Student: The target is a bacterial PEP-CTERM protein-sorting domain-containing protein.

Target sequence: MRKKMKMKLMTGVATLAMALVAPMAFGQILNGSFEAGTGADADSWTRFGNAFREANTPNGSFARTGTHSMKQFGNFSGGFNVTGAFQNFAISTGETVSASVWAQTLAADRMSGDNSALLKLVYFDANNVEVTSAESNRIDATTTPDTYIELTASLGPAASNVAYGQLLLLHLQPAVAGGSVFFDDVSLDVEAVPEPATMAVLGLAAAAALRKRRQK

Starting minibinder: SVEAVIRAVRDGLRATLRQYSDPGSEFGQDAARLLAMLEAGDPDLLDAMEAVIEKHRGDPDAKEGLEHLAAHRANYLKVLELRREEQQQQ

In silico complex, binder last:
Amino acid sequence: MRKKMKMKLMTGVATLAMALVAPMAFGQILNGSFEAGTGADADSWTRFGNAFREANTPNGSFARTGTHSMKQFGNFSGGFNVTGAFQNFAISTGETVSASVWAQTLAADRMSGDNSALLKLVYFDANNVEVTSAESNRIDATTTPDTYIELTASLGPAASNVAYGQLLLLHLQPAVAGGSVFFDDVSLDVEAVPEPATMAVLGLAAAAALRKRRQK
Amino acid sequence: SVEAVIRAVRDGLRATLRQYSDPGSEFGQDAARLLAMLEAGDPDLLDAMEAVIEKHRGDPDAKEGLEHLAAHRANYLKVLELRREEQQQQ
């Protein structure tokens, strides 16, 4: 009972206010394959909780591509807790975003109970307040272990008050159930909208030119 | 139950120790020894994990594995504290 109620509340709270506002390169994320870094630190990613860049070893090649992936697991505090890693990305008014990541849970340390893991996209305003967000499909206790599945999310056109976006990889532990998730091969695609004013002006100019020809 | 929570923490630790076990490095040998201690239910496991962390502190080749070990040790300590609290409420 308490786990199910906490799961619903924490899912809504999983969009944490991110204190760090750092503009990224336009419309992209970096190091989505986790190949760049030192030890558990993945370059360009901000980690919290038990999130680790992890190398393949002779006893386990868990990366989907290359030699590194991002492993996350809970802190067993007894209450709802979130582990994750994120990057900010630039987005302009009217642009849309889509993102994907591949994730797996190992049979040897399988996601269990009400635990889940997901990709989340958030638009923030200039005061670091969430404007809107979208969550992917989830990896959880019902997911076939030892098999990467694709998690995807998208957001529609950014409103004029959107200052930046954030992509998050999250592991949610509502209580004390076990299991870890491996993420790899993050991609993000920001779609620039057609220039509405430019296209509208060109369209109006073309229509006006056509009208002048026909009126003659 | 607390026993199920302890099993969940032990499963995560086991997976990590198996991952890093490697006869070709000193850290990998220490991980294999910790794994054997885990499987044996050795009461000194948590102290041995701390000793391995201290032994390899500052070794860039072990840094990733040490951060993992530290996280697992912290989780295990929390779960043992939960068991202690439950027993005191009995």

Every effect on binding here, like every structure, comes from computation rather than experiment.

The first design changes the binder's glutamate 64 to aspartate and alanine 71 to proline. Glu64 touches target Gly39, Glu54 and Ala55; Ala71 touches target Phe52 and Phe73. Which way does predicted binding move?

Tutor: Downward. Asp64 reaches only Gly39. Pro71 keeps both contacts but may strain its helix, so either substitution could be responsible.

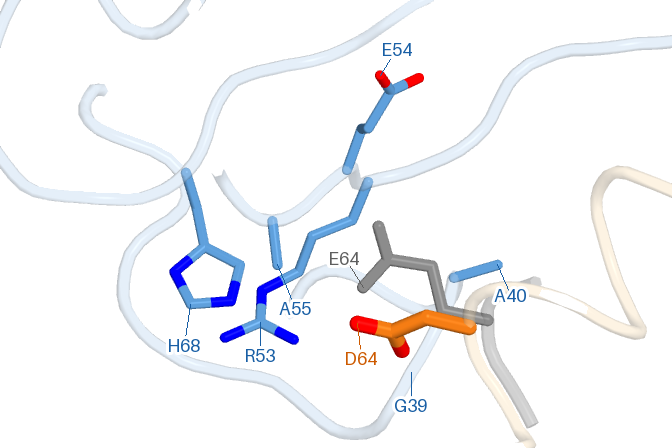
Glutamate 64 to aspartate near target Gly39, Glu54 and Ala55, with the old side chain gray, the new orange and the target blue. The close-ups each come from a single predicted structure, whose polar contacts are dashed; the text follows the consensus of the predictions, so the two can differ.

Student: Next, glutamate 64 to threonine and glutamate 67 to aspartate. Glu67 touches target Ala40 and Phe52 and pairs with Arg47, close to Asp41. Does this compromise binding?

Tutor: No, it's a predicted improvement and becomes the running best. Thr64 hydrogen-bonds to the target's Ala40 backbone, while Asp67 keeps only Phe52. Less negative charge near Asp41 and Glu54 may outweigh the lost salt bridge.

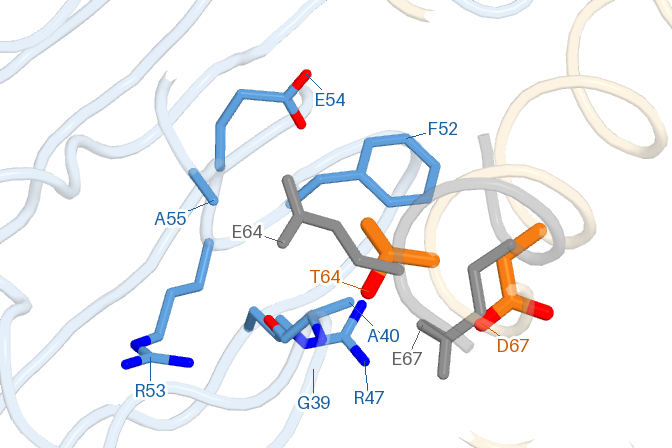
Glutamate 64 to threonine and glutamate 67 to aspartate, near target Ala40, Arg47 and Phe52.

Student: Would aspartate 11 to lysine with lysine 78 to tyrosine be better or worse? Asp11 grazes target Ala108 and Asp109; Lys78 hydrogen-bonds to the target's Asn75 backbone.

Tutor: Worse, in the model. Lys11 remains peripheral. Tyr78 trades that bond for contacts with target Phe76 and Ser77, and binder Ala8 loses Phe76. The ring may disturb nearby packing.

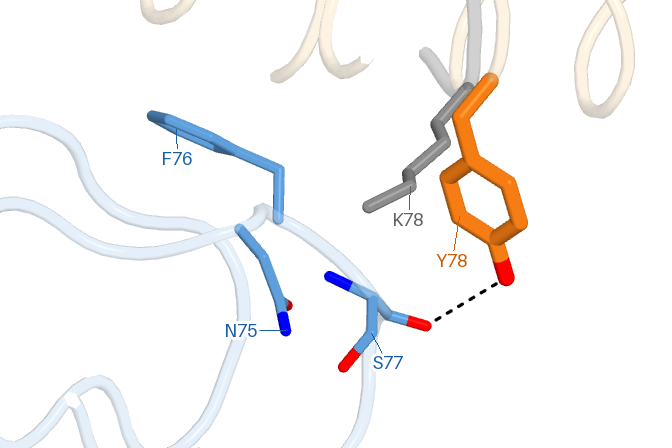
Lysine 78 to tyrosine beside target Asn75, Phe76 and Ser77.

Student: Rate alanine 8 to leucine with aspartate 11 to glutamate. Ala8, in the first helix, rests against target Phe76.

Tutor: The pair hurts predicted binding badly. Leu8 meets target Ala177 instead, while Glu11 stays marginal. Leucine may be too bulky to nestle beside Phe76.

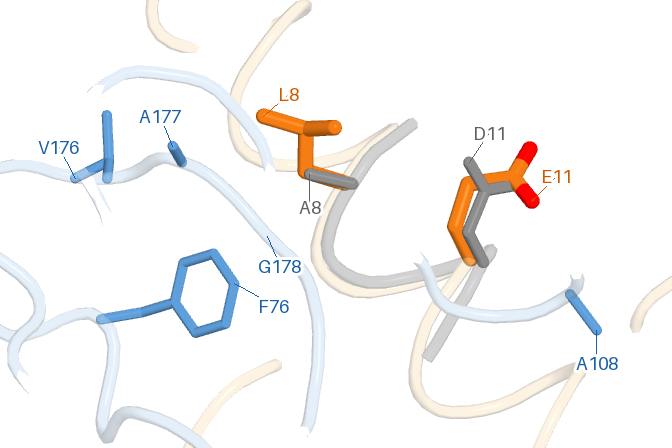
Alanine 8 to leucine and aspartate 11 to glutamate, near target Phe76, Ala108 and Ala177.

Student: Would threonine 16 to valine with asparagine 75 to arginine hurt the grip? Thr16 hydrogen-bonds to target Lys71. Binder Asn75 bonds to the target's Gly74 backbone and touches its Asn75 and Phe76.

Tutor: Yes, the expected weakening is large. Valine has no hydroxyl for Lys71, and arginine retains only the target Asn75 contact. Binder Lys78 also loses its bond, so several polar anchors disappear together.

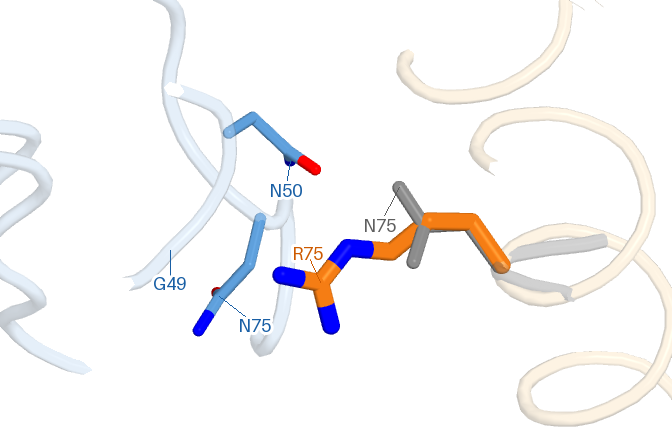
Asparagine 75 to arginine near target Asn50 and Asn75, with the old binder overlaid on the new pose.

Student: Do glutamine 19 to leucine and alanine 71 to serine make a better or worse binder? Gln19 hydrogen-bonds to target Glu54 and Lys71 and touches Phe62; Ala71 touches target Phe73.

Tutor: A worse one, by prediction. Ser71 adds a bond to target Asn50. Leu19 keeps its backbone bond to target Thr57 but loses both side-chain bonds, plausibly the greater cost.

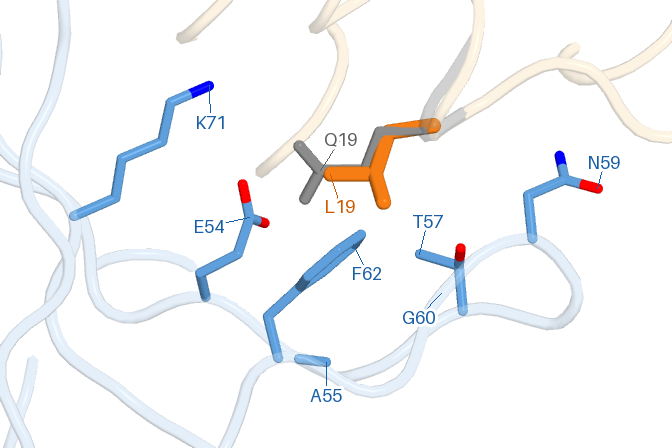
Glutamine 19 to leucine among target Glu54, Thr57, Phe62 and Lys71.

Student: Where do aspartate 22 to proline and lysine 78 to tyrosine push binding? Loop residue Asp22 skims target Pro58 and Asn59; Lys78 holds the target's Asn75 backbone.

Tutor: Sharply downward, the model says. Pro22 meets target Pro58, but binder Ser21 loses its backbone bond to Asn59. Tyr78 again bonds to target Ser77, and binder Val5 and Ala8 lose Phe76. Both substitutions may displace their neighbors.

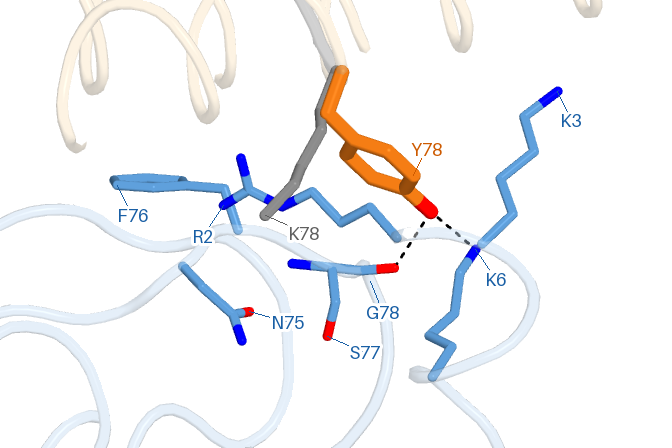
Lysine 78 to tyrosine near target Arg2, Phe76 and Ser77.

Student: Do threonine 64 to glutamate and histidine 68 to serine compromise binding? Thr64 holds target Ala40; binder His68 touches target Phe52 and Lys71 and hydrogen-bonds to Glu54.

Tutor: No, the prediction roughly matches the running best, which stays. Glu64 gives up Ala40 but forms a salt bridge with target Arg53, while Ser68 retains Phe52 and Glu54. Gains and losses may cancel.

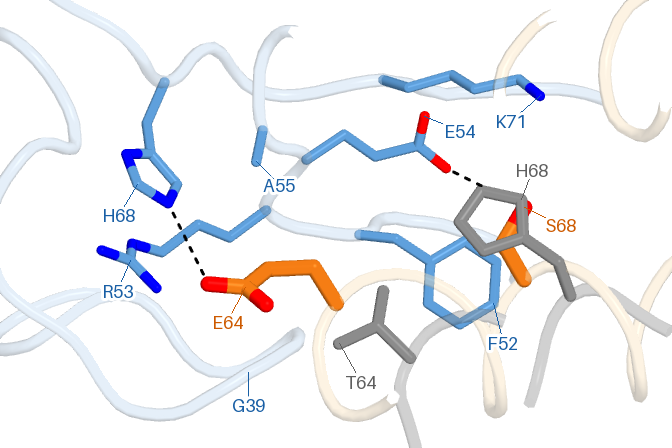
Threonine 64 to glutamate and histidine 68 to serine, near target Phe52, Arg53 and Glu54.

Student: Would valine 5 to methionine with lysine 78 to arginine be worse or better? Val5 touches target Phe76 and Val176; Lys78 has its bond to the target's Asn75 backbone.

Tutor: Better, as computed, and both carry forward. Met5 keeps Val176 and Arg78 keeps the backbone bond. No new contact explains the gain.

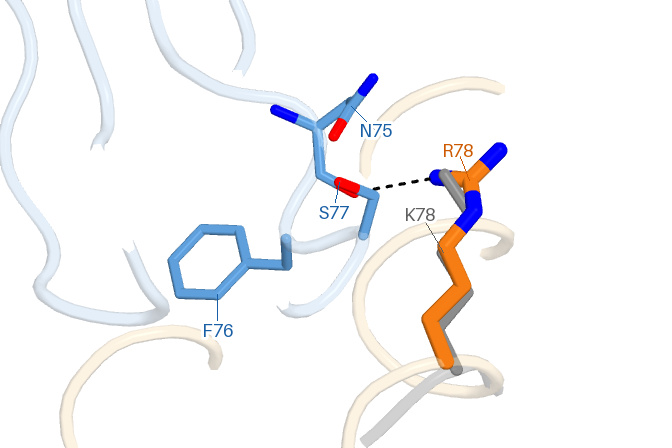
Lysine 78 to arginine beside target Asn75, Phe76 and Ser77.

Student: How do you rate valine 9 to isoleucine with glutamine 19 to leucine? Val9 touches target Phe76; Gln19 bonds to target Glu54 and Lys71.

Tutor: They hurt predicted binding. Ile9 preserves its contact, while Leu19 again forfeits both side-chain bonds. Two setbacks involving leucine suggest this position needs polarity, though neither isolates it.

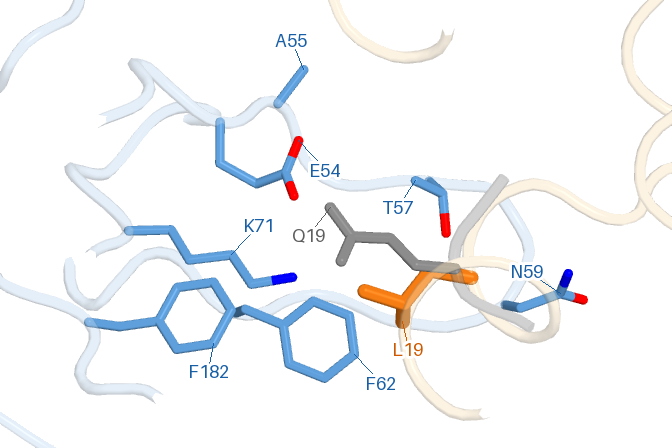
Glutamine 19 to leucine near target Glu54, Asn59, Phe62 and Lys71.

Student: Would tyrosine 20 to methionine with asparagine 75 to isoleucine weaken the hold? Tyr20 hydrogen-bonds to target Glu54, and binder Asn75 to the target's Gly74 backbone.

Tutor: Yes, greatly, in the model. Met20 finds no lasting partner. Ile75 lies against target Phe73, Asn75 and Phe76 without the bond. Hydrophobic contact apparently cannot replace these two polar links.

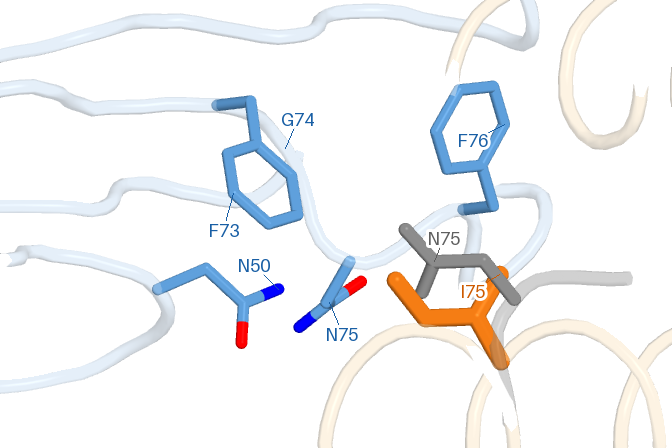
Asparagine 75 to isoleucine beside target Phe73, Gly74 and Phe76.

Student: Do glycine 12 to asparagine and glutamine 19 to glutamate give a better or worse binder? Gly12 just brushes target Asp109; Gln19 still bonds to target Glu54 and Lys71.

Tutor: Neither; predicted binding is comparable, so neither is kept. Asn12 bonds to Asp109 and touches target Phe73 and Phe76. Glu19 forms a salt bridge with Lys71 but sits near negative Glu54, and binder Tyr20 loses its Glu54 bond, perhaps offsetting the gains.

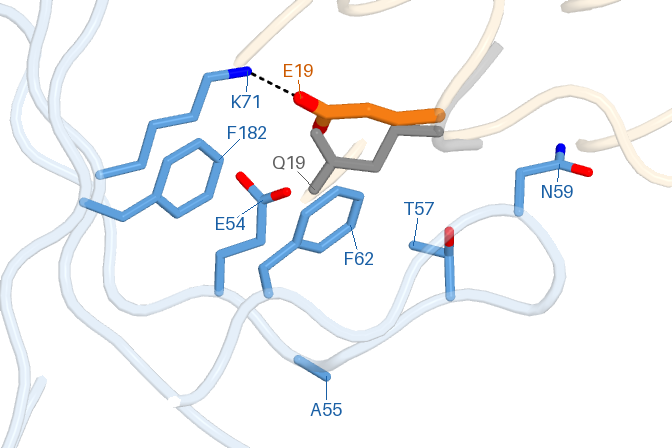
Glutamine 19 to glutamate near target Glu54, Phe62 and Lys71.

Student: In which direction do histidine 68 to alanine and histidine 72 to phenylalanine push binding? His68 contacts target Phe52 and Glu54; His72 touches target Phe73.

Tutor: Far downward, by prediction. Ala68 loses the Glu54 bond and hardly reaches Phe52. Phe72 keeps Phe73, but the binder shifts and its Asn75 loses target Gly74. Losing an anchor at 68 may contribute.

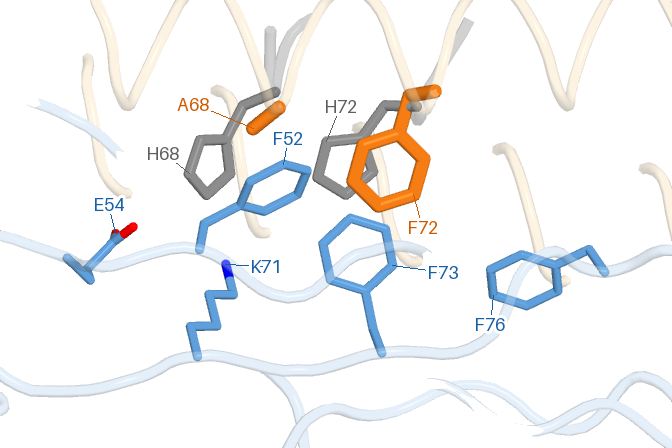
Histidine 68 to alanine and histidine 72 to phenylalanine, near target Phe52, Glu54 and Phe73.

Student: Do aspartate 67 to histidine and arginine 78 to alanine compromise binding? Asp67 touches target Phe52; Arg78 bonds to the target's Asn75 backbone.

Tutor: Yes, the computed loss is large. His67 still touches Phe52, while Ala78 cannot make the bond. That is the likelier cause, though histidine may share responsibility.

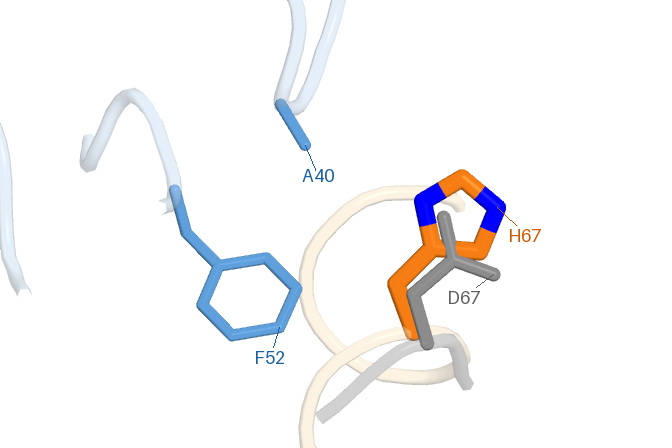
Aspartate 67 to histidine beside target Ala40 and Phe52.

Student: Would glutamine 19 to glutamate with histidine 68 to glutamine be worse or better? Both old residues bond to target Glu54, and Gln19 also to Lys71.

Tutor: Better, the model predicts, making this the running best. Glu19 pairs with Lys71, while Gln68 keeps target Phe52 and bonds to both Glu54 and Lys71. Its amide can donate to one and accept from the other, which may help accommodate Glu19's charge.

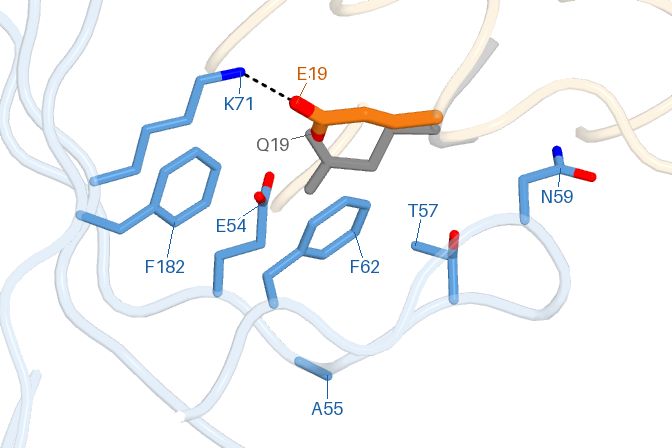
Glutamine 19 to glutamate among target Glu54, Thr57, Phe62 and Lys71.

Student: Rate alanine 8 to asparagine with glutamine 68 to serine. Ala8 touches target Phe76; Gln68 bridges target Glu54 and Lys71.

Tutor: They hurt predicted binding severely. The binder docks differently, with Asn8 bonding to target Lys71 and Asp109 and Ser68 lacking stable contact. Serine was tolerated earlier alongside Glu64, so Asn8 or the changed surroundings may be responsible.

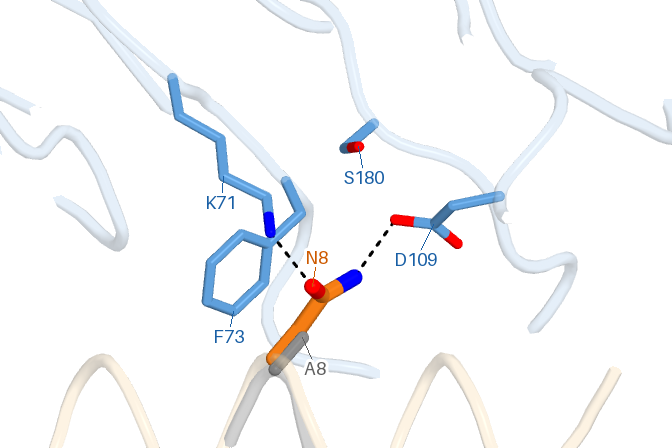
Alanine 8 to asparagine near target Lys71, Phe73 and Asp109, with the old binder overlaid on the new pose.

Student: Which design is best overall?

Tutor: The one carrying Met5, Glu19, Thr64, Asp67, Gln68 and Arg78. It has a confidently modelled interface and far better predicted binding than the start.

Final sequence: SVEAMIRAVRDGLRATLREYSDPGSEFGQDAARLLAMLEAGDPDLLDAMEAVIEKHRGDPDAKTGLDQLAAHRANYLRVLELRREEQQQQ

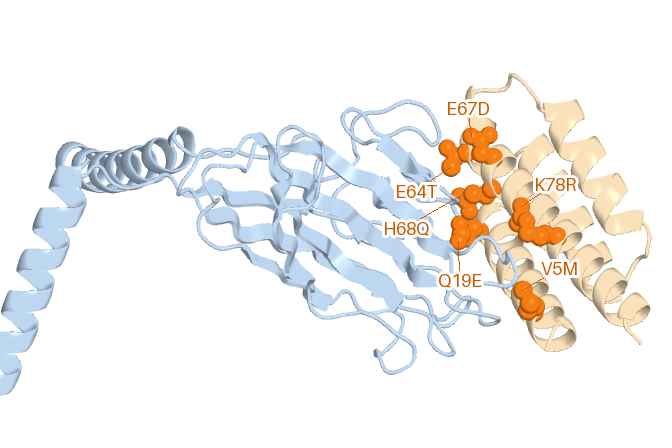
The final complex, with the target pale blue, the binder pale orange and substituted side chains as orange spheres.

Student: What does this target want from a binder?

Tutor: The predictions favor nonpolar residues at binder positions 5, 9 and 79 around target Phe76, with a small alanine at 8. Target Glu54 and Lys71 suit hydrogen-bonding or charged partners: binder Thr16, Glu19, Tyr20 and Gln68. Binder Thr64, Asn75 and Arg78 hold the backbone of the target's loops, while binder Asp67, Ala71 and His72 cover target Phe52 and Phe73.

They disfavor replacing polar anchors with hydrophobic side chains, enlarging Ala8, putting tyrosine at 78, and proline at 22 or 71. Since substitutions came in pairs, each individual preference remains an inference.